Designing a minibinder against PTS glucose transporter subunit IIA

This site on PTS glucose transporter subunit IIA from Micrococcales mixes hydrophobic side chains with carboxylates, histidines and exposed backbone groups. The chemical problem is to cover the nonpolar surface while leaving the polar groups with suitable partners or access to water.

Target sequence: MPDILSPLVGTVLPLSAVPDPLFAQGAMGPGVAIDPPADVVDAVAPIDGTLLQVFPHAFVVVADDGLAVLVHLGLDTVQLQGQGFTAFAAKGDRVSAGTPVIAYDVPAIRAAGLSSVVSVVVLERSADEVTVVGAEGADVLPGARLLSV

Starting binder, 92 residues: MKKKRKKKLTKKQKKVAEEVKKIFDKPMETPEGQLEALKNLKKLYEKIKDNKELREEFIDELEELFDKTEPKQQDRIALMYLLELYKVYKNQ

The binder meets the target mainly through its fourth helix. Nothing here is measured experimentally; structures and binding effects alike are computational predictions. Each mutant is compared with the parent sequence, meaning the best design so far, and its edits carry forward only if predicted binding improves. All edits are in the binder.

1. Problem: What does D75→L, early in helix 4, do? Solution: It is predicted to be deleterious. Leucine removes a negative charge near target D76 and still touches target D76 and V78, but cannot make aspartate's hydrogen bonds to the backbone of target T77 and V78. Binder Y81 also loses its hydrogen bond to target Q53. These bonds may matter more than the relief from repulsion.

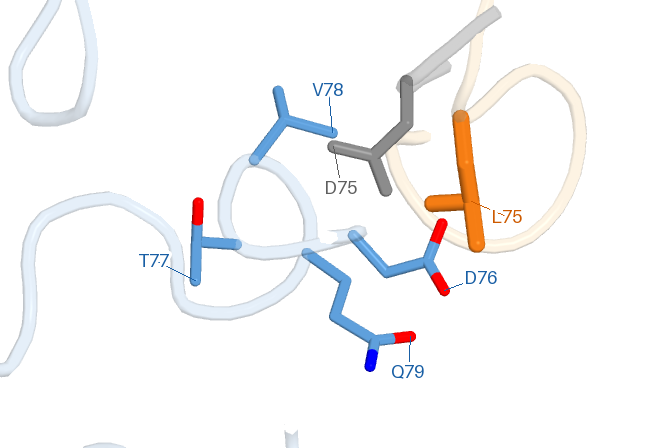
D75→L beside target D76, T77, V78 and Q79, with the old side chain gray, the new one orange and target residues blue. Here and below, any dashes link polar atoms that lie close in one sampled model; the text goes by what most predictions agree on, which may be fewer bonds.

2. Problem: How does Y81→M + L85→R, midway along helix 4, fare? Solution: Predicted binding is greatly reduced. Tyrosine hydrogen-bonds to target Q53 and rests against target F55, whereas methionine only grazes F55. Arginine gives up leucine's contact with target L52 and brings a positive charge near target K91. Both lost packing and repulsion could contribute.

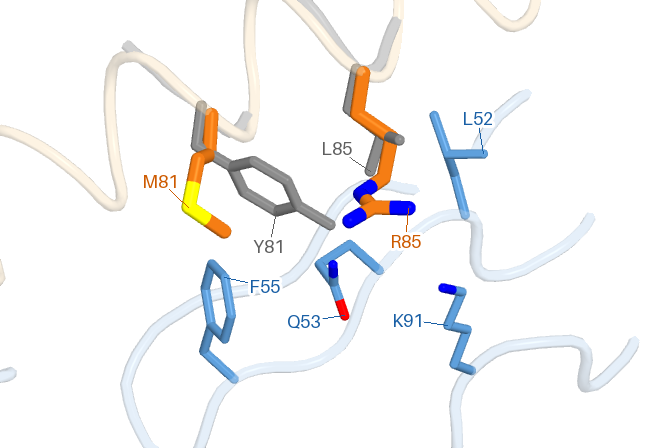
Y81→M + L85→R with target L52, Q53, F55 and K91.

3. Problem: What follows from D75→F? Solution: The edit is predicted to be strongly deleterious. The binder adopts a different pose, in which phenylalanine merely brushes target L22 and the hydrogen bonds to the backbone of target T77 and V78 are gone. A bulky nonpolar ring seems ill suited to this polar spot.

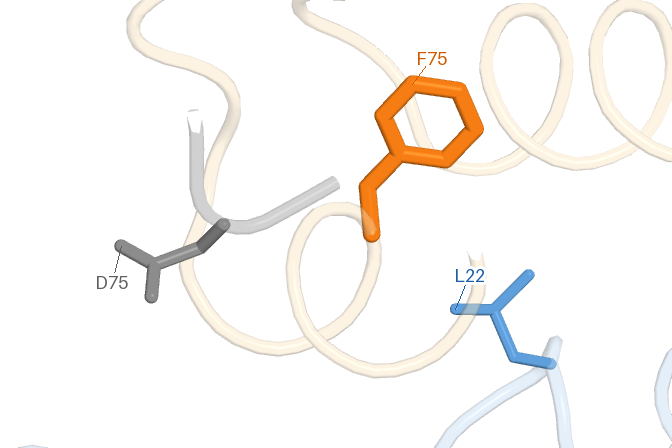
D75→F near target L22, with the old binder laid onto the new pose.

4. Problem: What is the effect of A78→F + Y81→L in helix 4? Solution: Predicted binding is reduced. Alanine scarcely reaches the target, while phenylalanine meets target F55, H57, A58 and H72. Leucine, however, keeps neither of tyrosine's contacts with target Q53 and F55, and binder P71 and L85 lose their packing too. Filling one space apparently fails to offset losses elsewhere.

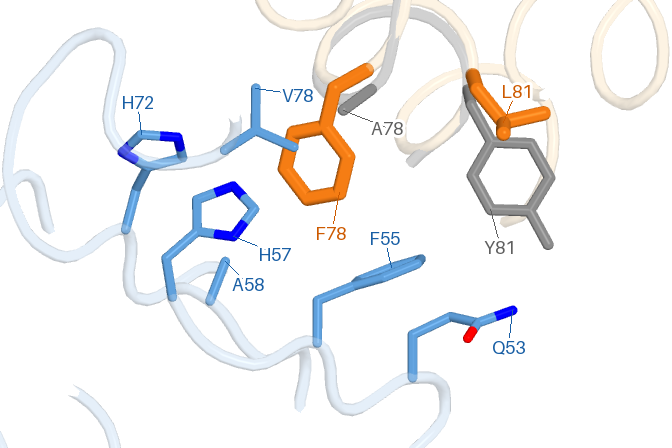
A78→F + Y81→L among target Q53, F55, H57, A58 and H72.

5. Problem: What does R76→Q, early in helix 4, do? Solution: It is predicted to be beneficial and joins the parent sequence. Arginine's salt bridges to target D20 and D76 give way to a hydrogen bond with target D20. Binder F66 gains contact with target F55 as binder M1 loses it, and binder M80 reaches target L22. The smaller polar side chain may let its surroundings pack better.

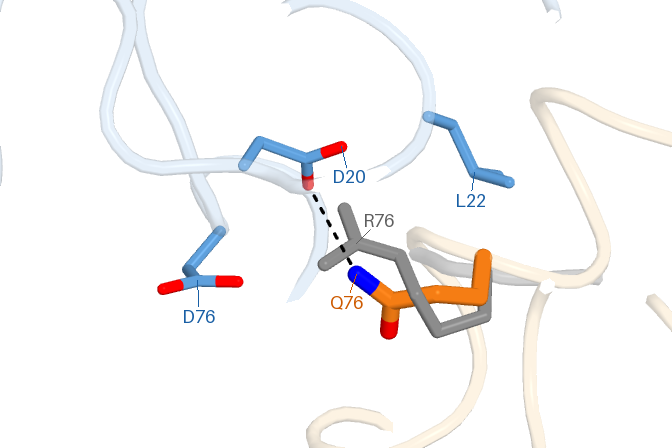
R76→Q with target D20, L22 and D76.

6. Problem: How does L38→I + Q76→L, spanning helices 2 and 4, fare? Solution: Predicted binding is sharply reduced. Position 38 shifts its contact from target A27 to L22. Leucine at 76 cannot hydrogen-bond to target D20 and only skims target L22, while the newly gained contacts of binder F66 and M80 disappear. Position 76 may prefer a polar group, although either edit could be responsible.

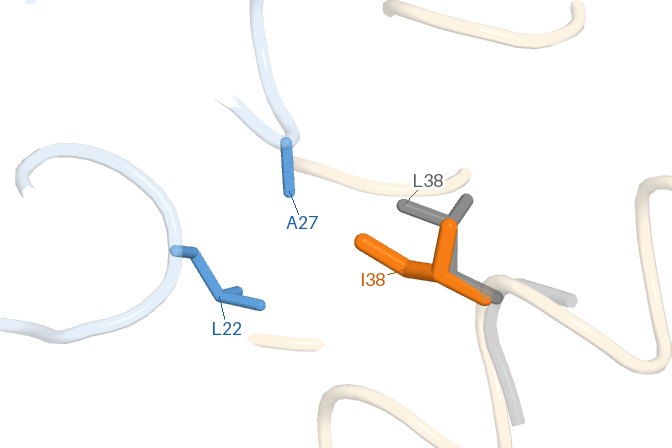
L38→I beside target L22 and A27.

7. Problem: What happens with K87→H + Y89→I, late in helix 4? Solution: This mutant is predicted to be strongly deleterious. Histidine keeps lysine's contact with target E124 and adds a hydrogen bond to it. Isoleucine touches only target L52, where tyrosine spans target L52 and V62, and binder Q76 loses its bond to target D20. Poorer hydrophobic coverage is one plausible cause.

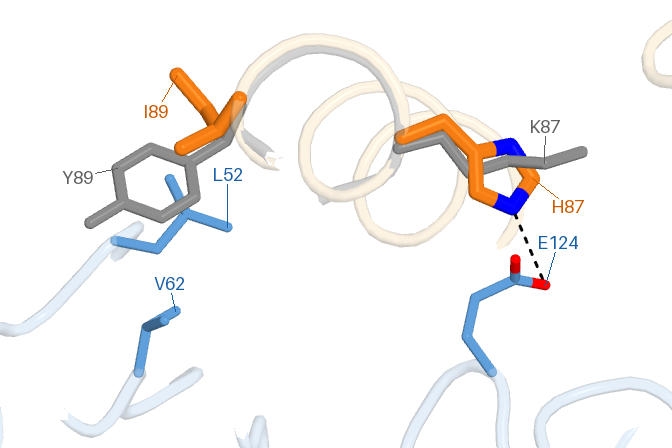
K87→H + Y89→I with target L52, V62 and E124.

8. Problem: What does L85→F + K87→R do in the same stretch? Solution: Predicted binding is essentially unchanged, so the parent sequence stays. Phenylalanine lies against target L52 as leucine does. Arginine adds a salt bridge to the existing contact with target E124, while binder M80 leaves target L22. Both edits preserve chemical character, which may explain their tolerance.

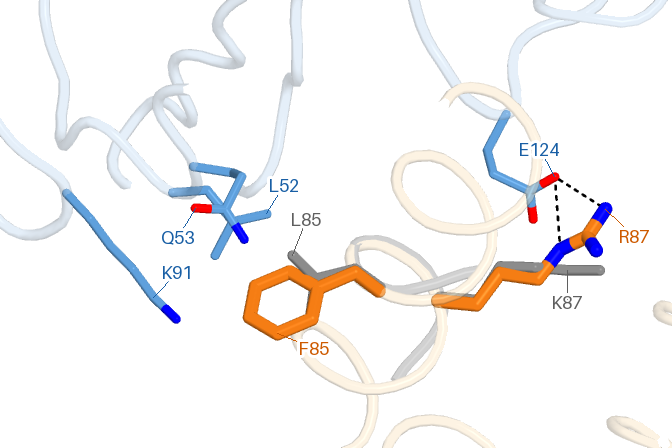
L85→F + K87→R near target L52, Q53, K91 and E124.

9. Problem: What is the effect of L83→Y + Y86→F in helix 4? Solution: The pair is predicted to be neutral and is not kept. Tyrosine at 83 retains contact with target E124, hydrogen-bonds to it and reaches target M28. Phenylalanine preserves the ring's packing at 86 but lacks the hydroxyl that bonds to the backbone of target G66. Binder L35 gains contacts, while binder Q76 loses its bond to target D20. Gains and losses may cancel.

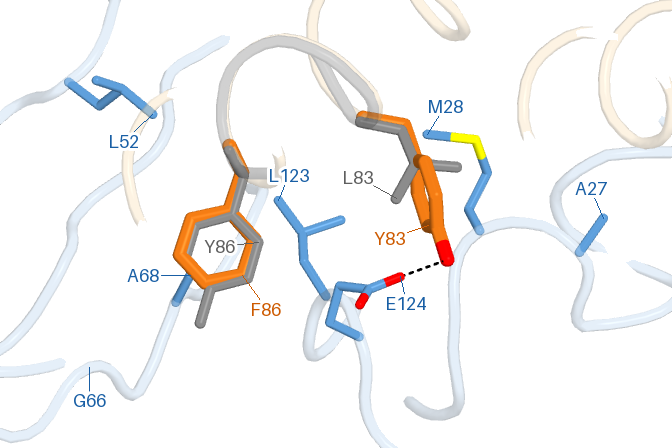
L83→Y + Y86→F among target M28, L52, G66, A68, L123 and E124.

10. Problem: How does L82→W + L83→V, at the center of helix 4, fare? Solution: Predicted binding is greatly reduced. Tryptophan keeps leucine's contacts with target Q53, F55 and V60 and adds target A58, F59 and L70. Valine touches target M28 instead of E124. Binder Y86 loses target L52, and binder Q76 loses its bond to target D20. The large ring may displace other parts of the interface, though its effect is not isolated.

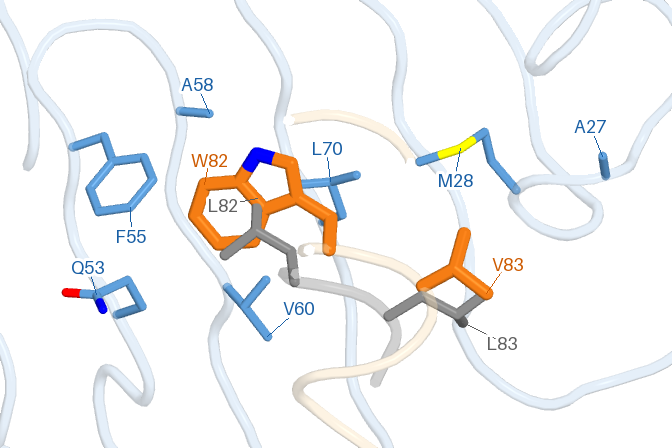
L82→W + L83→V with target M28, Q53, F55, A58, V60 and L70.

11. Problem: What follows from K90→F, near the end of helix 4? Solution: The edit is predicted to be deleterious. Lysine's salt bridge to target E124 disappears, and phenylalanine settles against target V62 as binder Y89 loses that contact. The mutant seems to surrender a charge pair for packing that a neighbor already supplies.

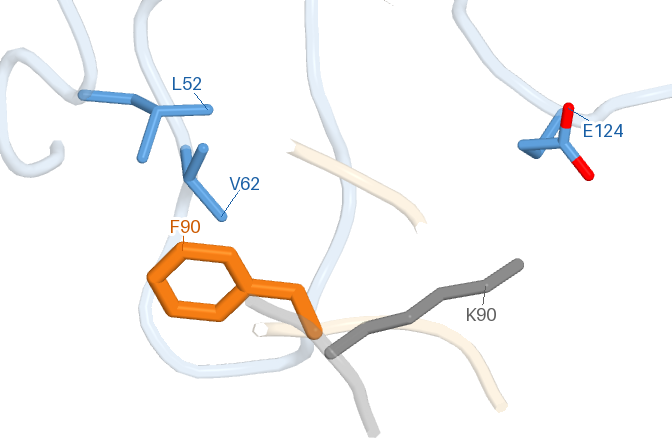
K90→F beside target L52, V62 and E124.

12. Problem: What does L79→G + L83→R in helix 4 do? Solution: Predicted binding is much reduced. Leucine at 79 nestles among target L22, F23, M28 and H72, whereas glycine hardly reaches M28. Arginine turns a packing contact with target E124 into a salt bridge, touches target M28 and hydrogen-bonds to the backbone of target A27. These gains probably cannot repay the lost hydrophobic packing, and glycine may also weaken the helix.

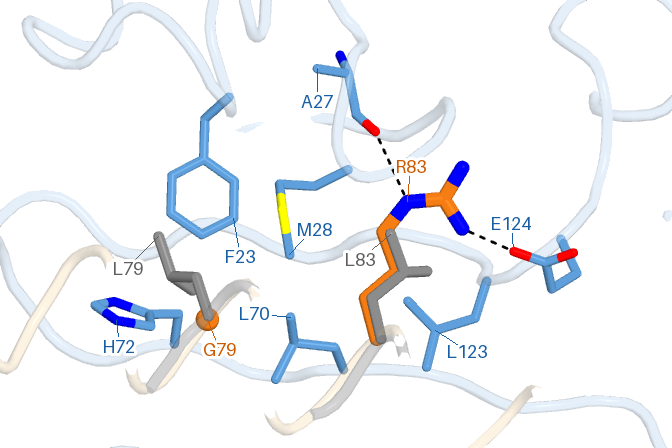
L79→G + L83→R among target F23, A27, M28, H72 and E124.

13. Problem: How does D75→E + K87→L, toward opposite ends of helix 4, fare? Solution: Predicted binding is improved, and both edits enter the parent sequence. Glutamate replaces aspartate's hydrogen bonds with new ones to target H72 and the backbone of target D76, despite lying near the charges of target D20 and D76. Leucine keeps contact with target E124, whose salt bridge passes from binder K90 to binder K42. Glutamate's longer reach may help, but neither edit can be credited alone.

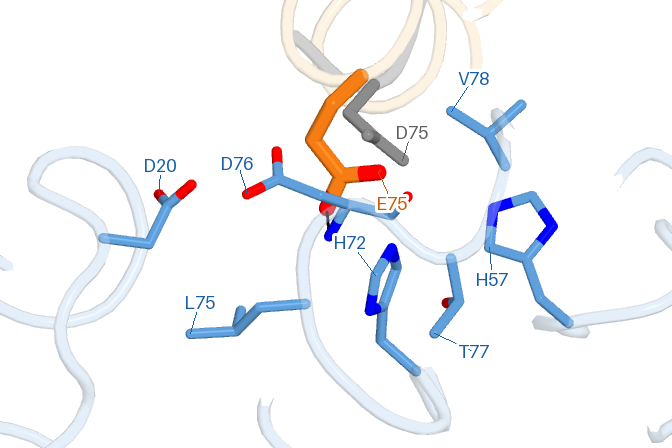
D75→E with target D20, H72, D76, T77 and V78.

14. Problem: What happens with K72→R + L79→F, in helix 4 and the loop before it? Solution: The pair is predicted to be strongly deleterious. Lysine in the loop only grazes target Q79, and arginine finds no lasting partner. Phenylalanine meets the same target residues as leucine, while binder E75 shifts its backbone hydrogen bond from target D76 to V78. The ring may fit less well, but the contacts do not explain so large a loss.

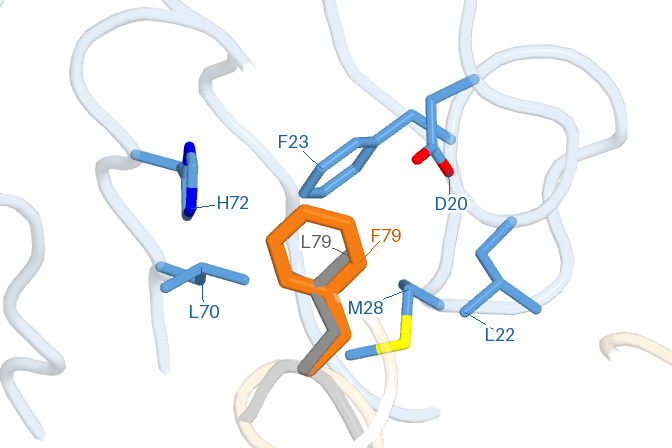
L79→F among target L22, F23, M28 and H72.

15. Problem: What is the effect of Y86→V in helix 4? Solution: Predicted binding is reduced. Valine retains target A68 and L123 but loses target L52, V62 and E124, along with the hydrogen bond to the backbone of target G66. Binder K90 now bonds to that backbone instead. Since phenylalanine is tolerated here in mutant 9, the ring probably matters more than the hydroxyl.

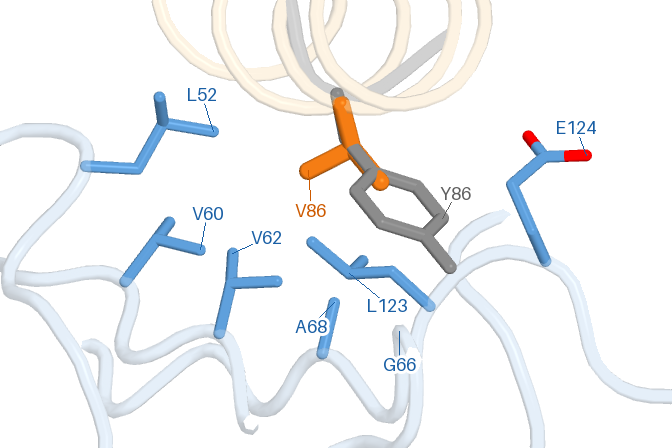
Y86→V with target L52, V62, G66, A68, L123 and E124.

The best design overall is mutant 13, carrying D75→E + R76→Q + K87→L relative to the start. Its predicted binding is greatly improved over the starting binder, and its interface is modelled with confidence.

Final sequence: MKKKRKKKLTKKQKKVAEEVKKIFDKPMETPEGQLEALKNLKKLYEKIKDNKELREEFIDELEELFDKTEPKQQEQIALMYLLELYLVYKNQ

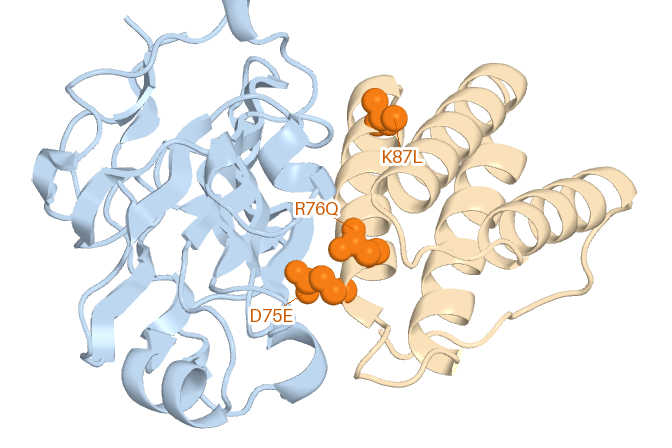
The final complex, with the target pale blue, the binder pale orange and side chains that differ from the start as orange spheres.

Against this target, the predictions favor a helix with a closely fitted hydrophobic face. That means leucine at binder 79 against target L22, F23, M28 and H72, leucine at binder 82 against target F55 and V60, and an aromatic ring at binder 86 over target L52, V62, A68 and L123. Tyrosines at binder 81 and 89 and a hydrophobic residue at 85 complete the face, although much of this evidence comes from paired edits.

Near the target's acidic loops, the predictions favor hydrogen-bonding side chains, glutamate at binder 75 and glutamine at 76, with a lysine within reach of target E124. They argue against nonpolar residues at binder 75 and, less certainly, at 76. Glycine or phenylalanine at 79, tryptophan at 82 and arginine at 85 also look best avoided, each appearing only in a pair predicted to be strongly deleterious.